The starting design is a 94-residue minibinder that lays its first strand alongside a strand of its target, an HNH nuclease domain-containing protein from Curtobacterium.

Target sequence: MLRRAENVTMRHRVNLFTRRGRVELTVGRSTYYVGSKVRKDELNAAFATSDRNPVKVGRVKERQYWWFRGRWFWDNDNLLPEQAFALLDTRDRRQASTIARAHTIANSPSQPVQYRRGAIPREVKELVWARDGGRCGTCGSISELQFDHIIPVSRGGSSEPENLQVLCGPCNRRKGVAVG

Starting binder sequence: MRLTADEAMERVALRLSERFGLTPDPYWLYLSSGSVYYVYIFARDDKTLVLFGRQGSRTVDLFRRRRDEPPSRERFRRADVDDIYDVAVAFLSS

The two are predicted to dock like this:
């Protein structure tokens, strides 16, 4: 079967001089080294063309993991890249057709638009924590630390790393929701 | 010369590594959201310098941290190698 993979991230730690490194694939709570060392530019090029060429990142146990059009997938059928493309592209085309029909239905009777609420993914929290050095971005305190949206979610702020900081409780309370 | 954030950060990292004898831990983080980030971390004495960028951007964020002090951020909107390098050198040499 071919399924969307949830809770998957990839880290490519690269030697600055050889420009090679192994890929780390995190699935849920477990991290695996997958494949041999690859060059940074080879991996970047593969990902840049992934809209037509699903990238097989590696295998974890019985599952092959794929990157395709900004999303993760797995299969347990040992698919070839062209087979993976055929299935994934068909899935995307079918989904696009379903969305088009849903828009037609929604235009007849009105439906409320729900604002997305952004939970902060674990991997984003880990990146922001390492970036900020485990200290409040305003006062440097190590106590009562919280992750804070620079632009609040209620005002359309994302949960991407560039919109996040670490603040202590007091500094976060002083900032408030409306002011960064 | 018009560089992406990734290209500029790599050039800065190579120059800093040579000048200070440092071995940074660069990595690329591919999020489940589809976003890709570039991270370089340089540690020297009580100082930590972080270069941070996003795929598809020319913006480089530079974070400076000393032990027991709050971090500071400086943003370079045009990925200017010489400007980033000079700020990094001034901090790591301080």
């Amino acid at each position: 079967m071919l399924r969307r993979a949830e809770n998957v991230t990839m880290r490519h730690r690269v030697n600055l001089f050889t420009r090679r490194g192994r890929v780390e694939l995190t699935v849920g709570r477990s991290t695996y080294y997958v494949g041999s060392k690859v060059r940074k530019d080879e991996l970047n090029a593969a990902f840049a063309t992934s809209d037509r060429n699903p990238v097989k990142v590696g295998r974890v146990k019985e599952r092959q993991y794929w990157w395709f059009r900004g999303r993760w997938f797995w299969d347990n059928d040992n698919l070839l890249p062209e087979q993976a493309f055929a299935l994934l592209d068909t899935r995307d085309r079918r989904q696009a057709s379903t969305i088009a029909r849903a828009h037609t239905i929604a235009n007849s009777p009105s439906q409320p638009v729900q604002y997305r609420r952004g939970a902060i993914p674990r991997e984003v929290k880990e990146l922001v924590w390492a970036r900020d050095g485990g200290r409040c971005g305003t006062c440097g305190s190590i106590s009562e630390l919280q992750f804070d949206h620079i632009i609040p979610v209620s005002r359309g702020g994302s949960s991407e790393p560039e919109n996040l900081q670490v603040l202590c409780g007091p500094c976060n309370r002083r900032k408030g929701v409306a002011v960064g | 010369m018009r560089l992406t954030a990734d290209e500029a950060m790599e050039r800065v990292a190579l120059r800093l590594s040579e000048r200070f004898g440092l071995t940074p831990d660069p990595y690329w983080l591919y999020l489940s959201s589809g976003s890709v980030y570039y991270v370089y971390i340089f540690a020297r004495d009580d100082k930590t310098l972080v270069l941070f960028g996003r795929q598809g951007s020319r913006t480089v964020d530079l974070f400076r941290r000393r032990r027991d002090e709050p971090p500071s951020r400086e943003r370079f909107r045009r990925a200017d190698v010489d400007d980033i390098y000079d700020v990094a050198v001034a901090f790591l040499s301080s």

Binder residues P26, W28 and Y30 form backbone hydrogen bonds with target V14, H12 and M10. The binder's first helix covers target L16 and F17 and offers acidic side chains to target R19 and K40, while its other strands and loops reach target L127, R131 and E160 to E162. All structures and binding effects here are computed, not measured. Each variant is compared with the parent sequence, the best design so far.

What happens when the binder receives D6V, S35A and Y37Q?

Result: The variant is predicted to bind far worse and is dropped. In the parent, D6 forms a salt bridge with target K40, while S35 and Y37 hydrogen-bond to target E160. Losing these polar links may be the cause, but the variant cannot be placed reliably on the target.

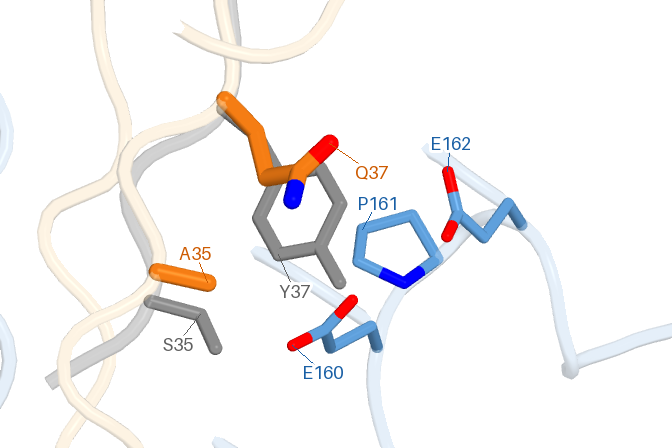
Y37Q and S35A near target E160, P161 and E162, with old side chains gray, new ones orange and target residues blue. Only one of the repeated predictions is pictured each time, with dashes for its possible hydrogen bonds; some don't hold up in repeat predictions, and the text doesn't count them.

How do E10K, L14V and L31F fare together?

Result: They are expected to hurt greatly and are discarded. Binder E10 pairs with target R19 and K40, which would plausibly repel a lysine. Binder L14 rests on target L16 and F17, and binder L31 on target V124. With no dependable pose, the new contacts are unknown.

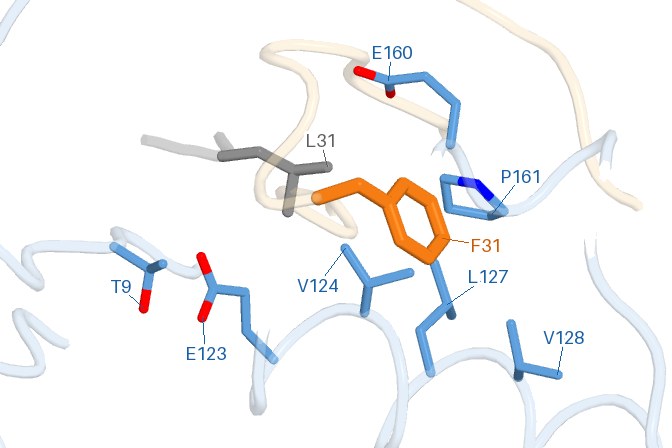
L31F, overlaid on the parent's pose, near target V124, L127 and P161.

What does P26V do in the binder's first strand?

Result: The modelled interface improves, and V26 joins the parent sequence. The backbone bond to target V14 persists, while binder S17 gains contact with target F17 and binder L29 with target R11. Valine suits strands better than proline, which may help the binder settle.

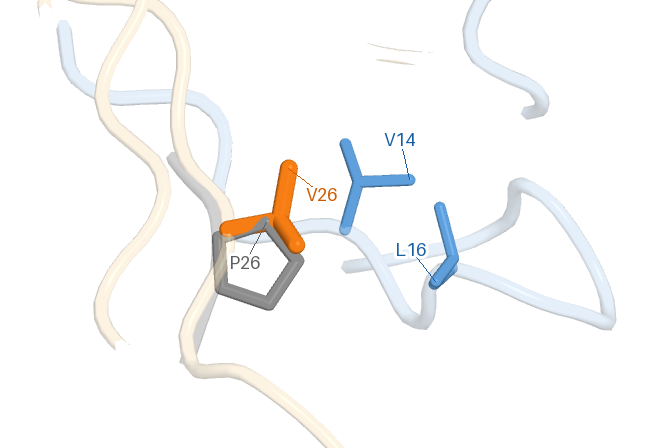
P26V beside target V14 and L16.

What follows from Y27E, W28I and S33E?

Result: The predicted effect is positive, and all are kept. Binder E27 lies against target R11 and R13 as the tyrosine does, but adds salt bridges. Binder I28 retains the backbone bond to target H12 and packing against target K40. Binder position 33 goes from grazing target G70 to sitting near the like-charged target E123. Charge pairing at 27 is a plausible benefit, though no variant isolates it.

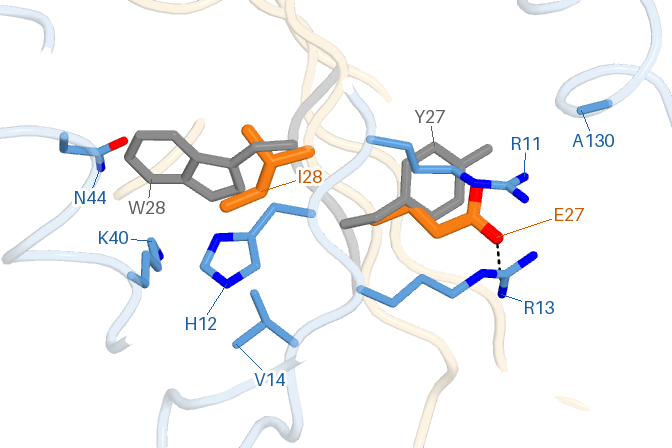
W28I and Y27E with target R11, H12, R13 and K40.

How does V26M compare?

Result: It is predicted to bind worse, so valine stays. Methionine keeps the contacts with target V14 but trades target L16 for K40. The binder shifts, and its A13 also leaves target L16, suggesting that a compact, branched side chain fits better.

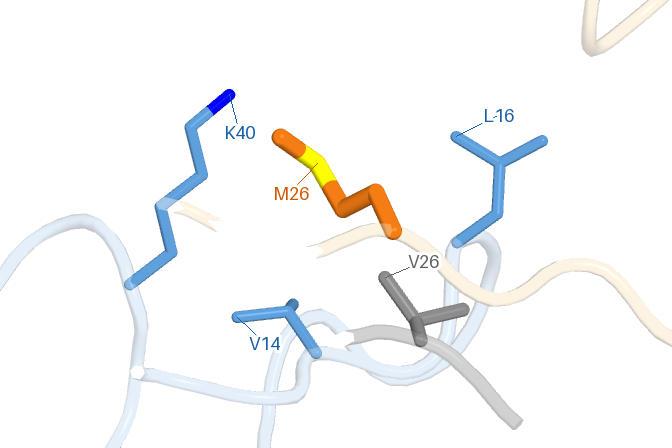
V26M among target V14, L16 and K40.

What is the effect of the loop mutation S35R?

Result: It is expected to help and is carried forward. The serine has no consistent partner in this parent, whereas arginine forms salt bridges with target E123 and E160. Binder E33 also no longer sits near target E123. A long, positive side chain appears to suit this acidic patch.

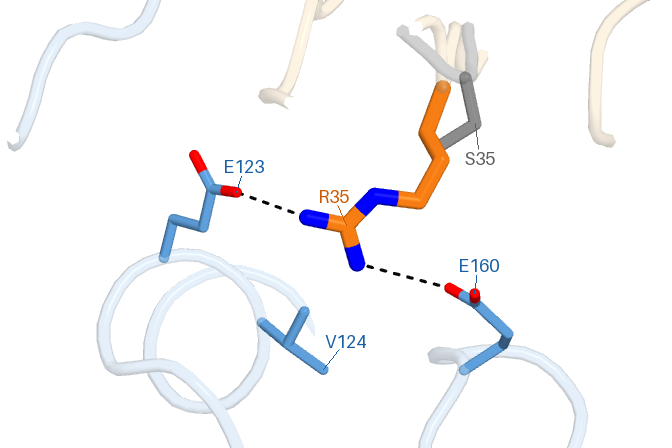
S35R with target E123, V124 and E160.

What about P24Q, E33P and P70K, all in loops?

Result: The modelled interface deteriorates sharply, and the parent sequence stands. Binder Q24 swaps packing on target L16 for a backbone bond, and position 70 stays peripheral. Binder P33 touches target W67 but gives up a salt bridge to target R4 and a backbone bond to target G70. Binder S32 and R35 lose their links to target E123, so proline may distort this loop, although the mutations are not tested separately.

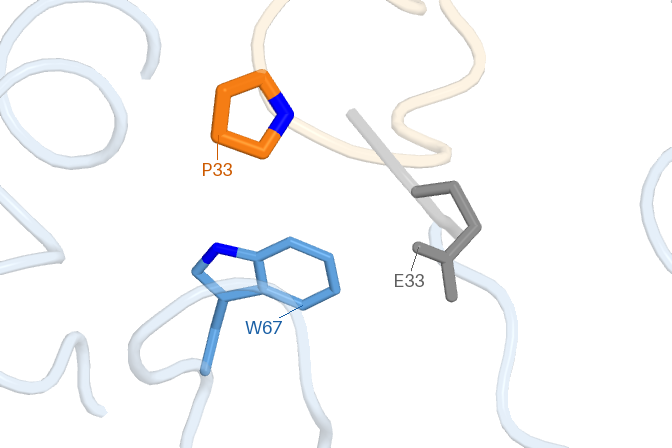
E33P near target W67, with the parent overlaid on the variant's pose.

How does the binder respond to E10N, Y37E and R65F?

Result: The set is predicted to be very harmful and is rejected. No reliable pose emerges. The mutations remove the charge that pairs with target R19 and K40, the ring lying on target L127 and P161, and the arginine that bonds to the backbone of target R131. Binder E37 might also be repelled by target E162.

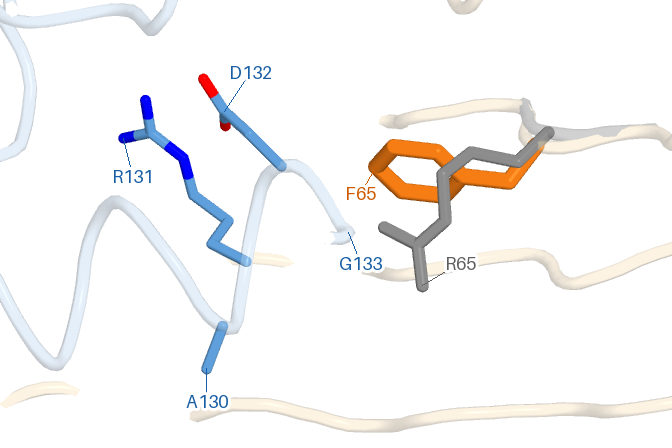
R65F, overlaid on the parent's pose, near target R131 and D132.

What does Y40W do in the second strand?

Result: Predicted binding is about the same, and tyrosine stays. It only brushes target L16 and K40, and tryptophan only brushes target L16, so the larger ring seems to find little to grip.

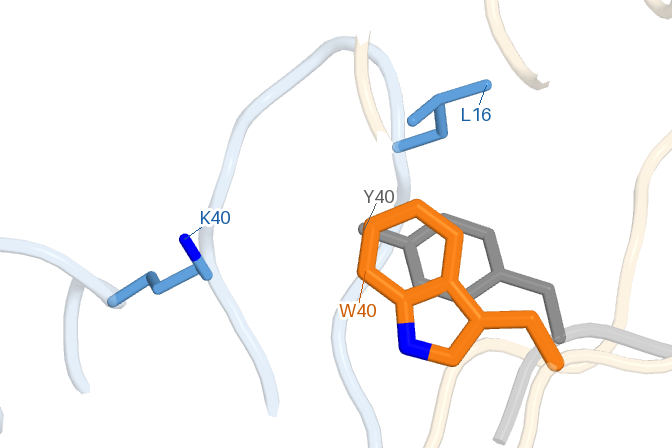
Y40W near target L16 and K40.

What comes of combining V26P, I28W and L51I?

Result: The predicted effect is strongly negative, so none is kept. Binder positions 26 and 28 retain their backbone bonds, and 51 has no stable target contact either way. However, the pose moves, and the first helix loses contacts with target K40, L16 and F17. Restoring proline may contribute, given the earlier P26V result.

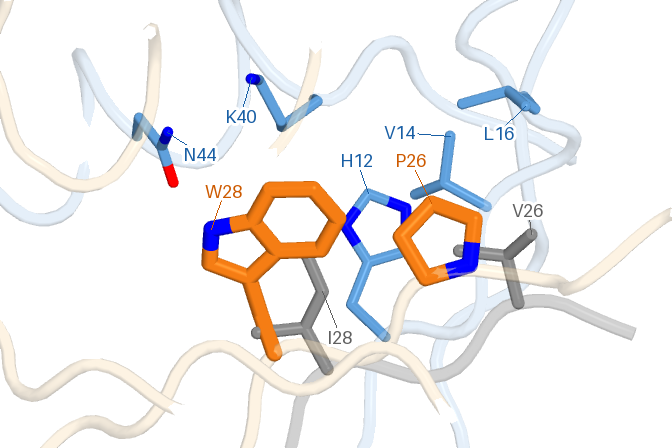
I28W and V26P with target H12, V14, L16 and K40.

How do D6E, Y30A and P71L affect the design?

Result: This variant is predicted to bind better and becomes the parent sequence. The longer binder E6 keeps the salt bridge to target K40, packs against it and reaches target N44. Binder A30 gives up the tyrosine's contacts with target L43 and N44 but retains target M10, F47 and W67. Binder L71, which unlike proline has a backbone NH, gains a backbone bond to target G137. Any of these could contribute.

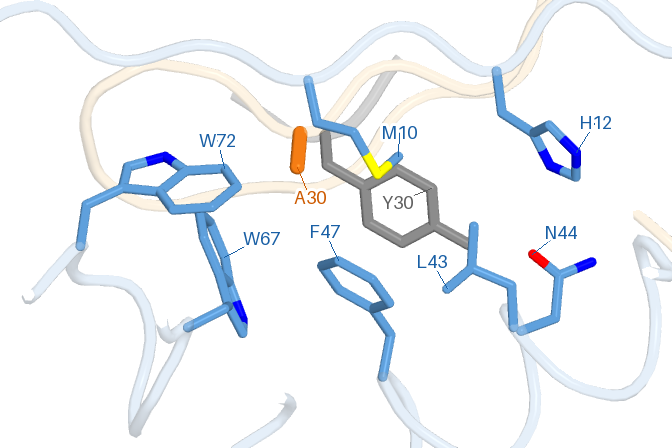
Y30A with target M10, L43, N44, F47 and W67.

What happens with L29A in the first strand?

Result: It is expected to hurt, and leucine is retained. Both residues merely skim target M10, R11 and L127, so direct contacts do not explain the outcome. The effect may be indirect, as binder E33 and G34 lose their bonds to target R4 and G70.

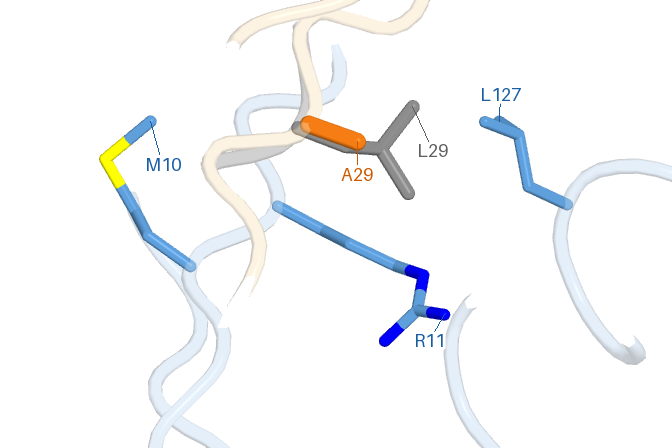
L29A near target M10, R11 and L127.

How does S17Q fare in the first helix?

Result: The modelled interface deteriorates, so serine stays. Either side chain rests on target F17, but the variant loses contacts elsewhere with target R4, G70 and F47. The longer glutamine may nudge the binder out of its fit.

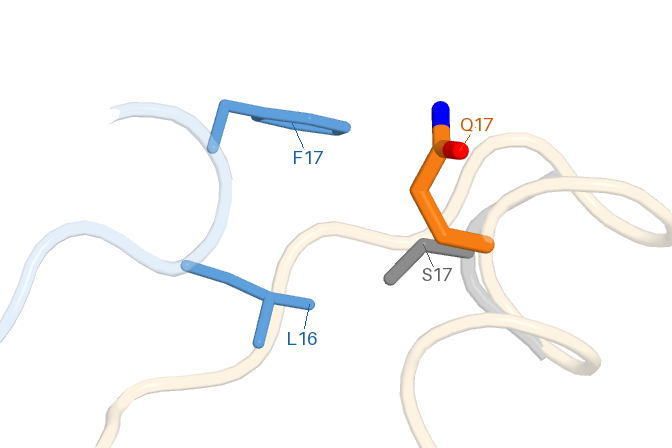
S17Q beside target L16 and F17.

What does V87A do in the second helix?

Result: It is predicted to be harmless but no help, and is not adopted. Neither residue engages the target, which probably explains the neutral outcome.

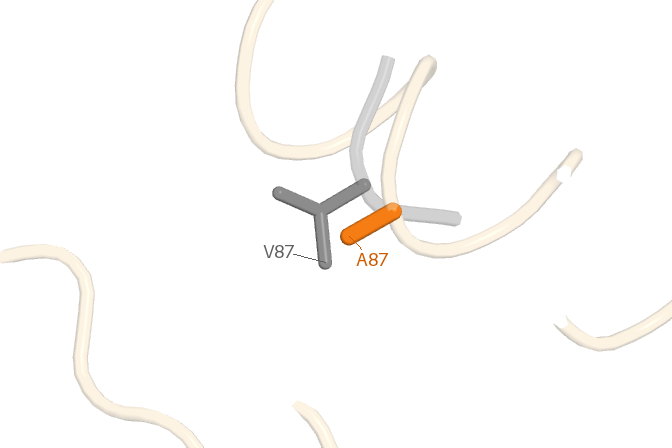
V87A, with no target residue close enough to draw.

What is the effect of V39M in the second strand?

Result: The modelled interface is about as good as before, and valine remains. Valine grazes target L127, whereas methionine reaches target R131. Binder E27 meanwhile loses packing against target R11, perhaps offsetting the gain.

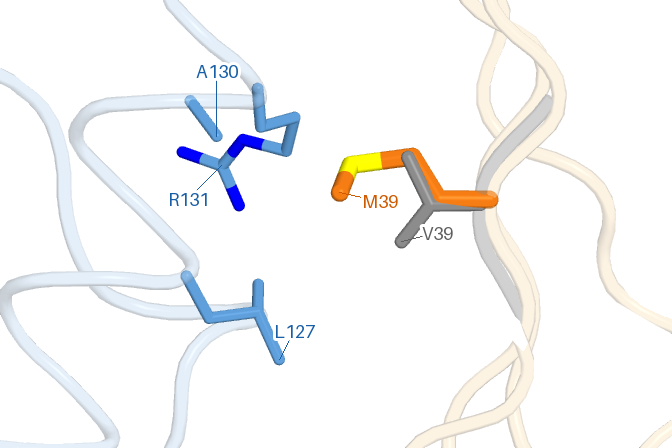
V39M with target L127, A130 and R131.

What happens with S17R, R35T and Y37R?

Result: The variant is predicted to bind far worse and is set aside. Binder R17 still touches target F17, but binder T35 loses the salt bridge to target E160, and binder R37 loses the tyrosine's hold on target L127, P161 and E162. The pose shifts and the first helix sheds hydrophobic contacts. The losses at 35 and 37 are plausible causes, though a larger residue at 17 may also count.

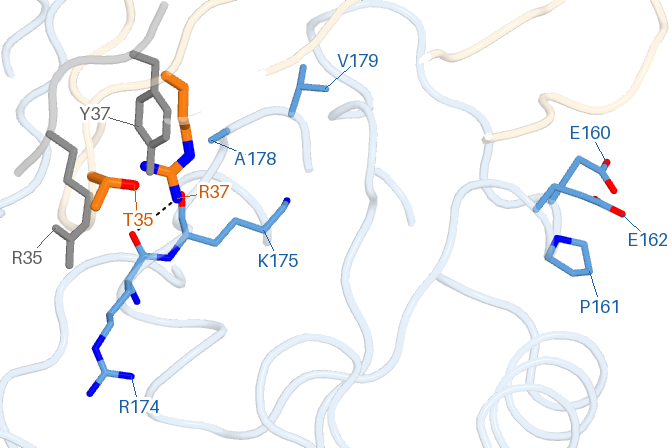
Y37R and R35T with target E160, P161 and E162.

The best design overall carries D6E, P26V, Y27E, W28I, Y30A, S33E, S35R and P71L, and is predicted to bind far better than the starting design.

Final binder sequence: MRLTAEEAMERVALRLSERFGLTPDVEILALSEGRVYYVYIFARDDKTLVLFGRQGSRTVDLFRRRRDEPLSRERFRRADVDDIYDVAVAFLSS

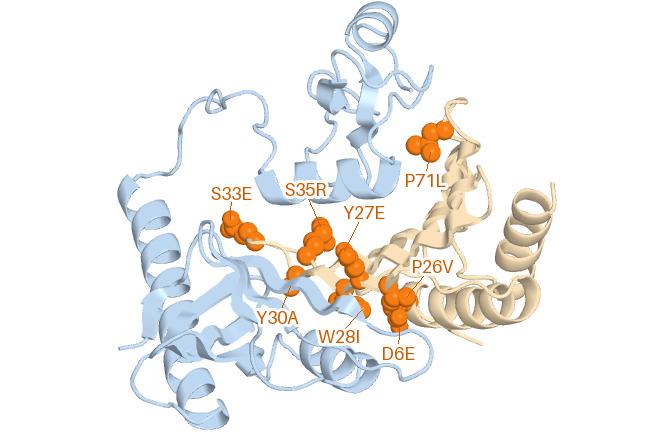
The final complex, with the target pale blue, the binder pale orange and side chains that differ from the start as orange spheres.

The predictions favor a binder that pairs its backbone with target M10, H12 and V14. On that binder strand, valine is preferred to proline or methionine at 26, and leucine to alanine at 29. Binder E27, facing target R11 and R13, also fits, as do I28 and A30, though each is supported only in combination. In the first helix, the favored design has acids at 6 and 10 for target K40 and R19, hydrophobic residues at 13 and 14 over target L16 and F17, and a small serine at 17.

Across the interface, the predictions favor arginine at binder 35 beside target E160, tyrosine at binder 37 over target L127 and P161, and hydrogen bonds from binder R65 and L71 to the target backbone between D132 and G137. They disfavor every tested combination that replaces binder E10 or Y37, and the one placing proline at 33, although none of those mutations is tried alone. Extra bulk at binder 39 or 40 brings no predicted gain.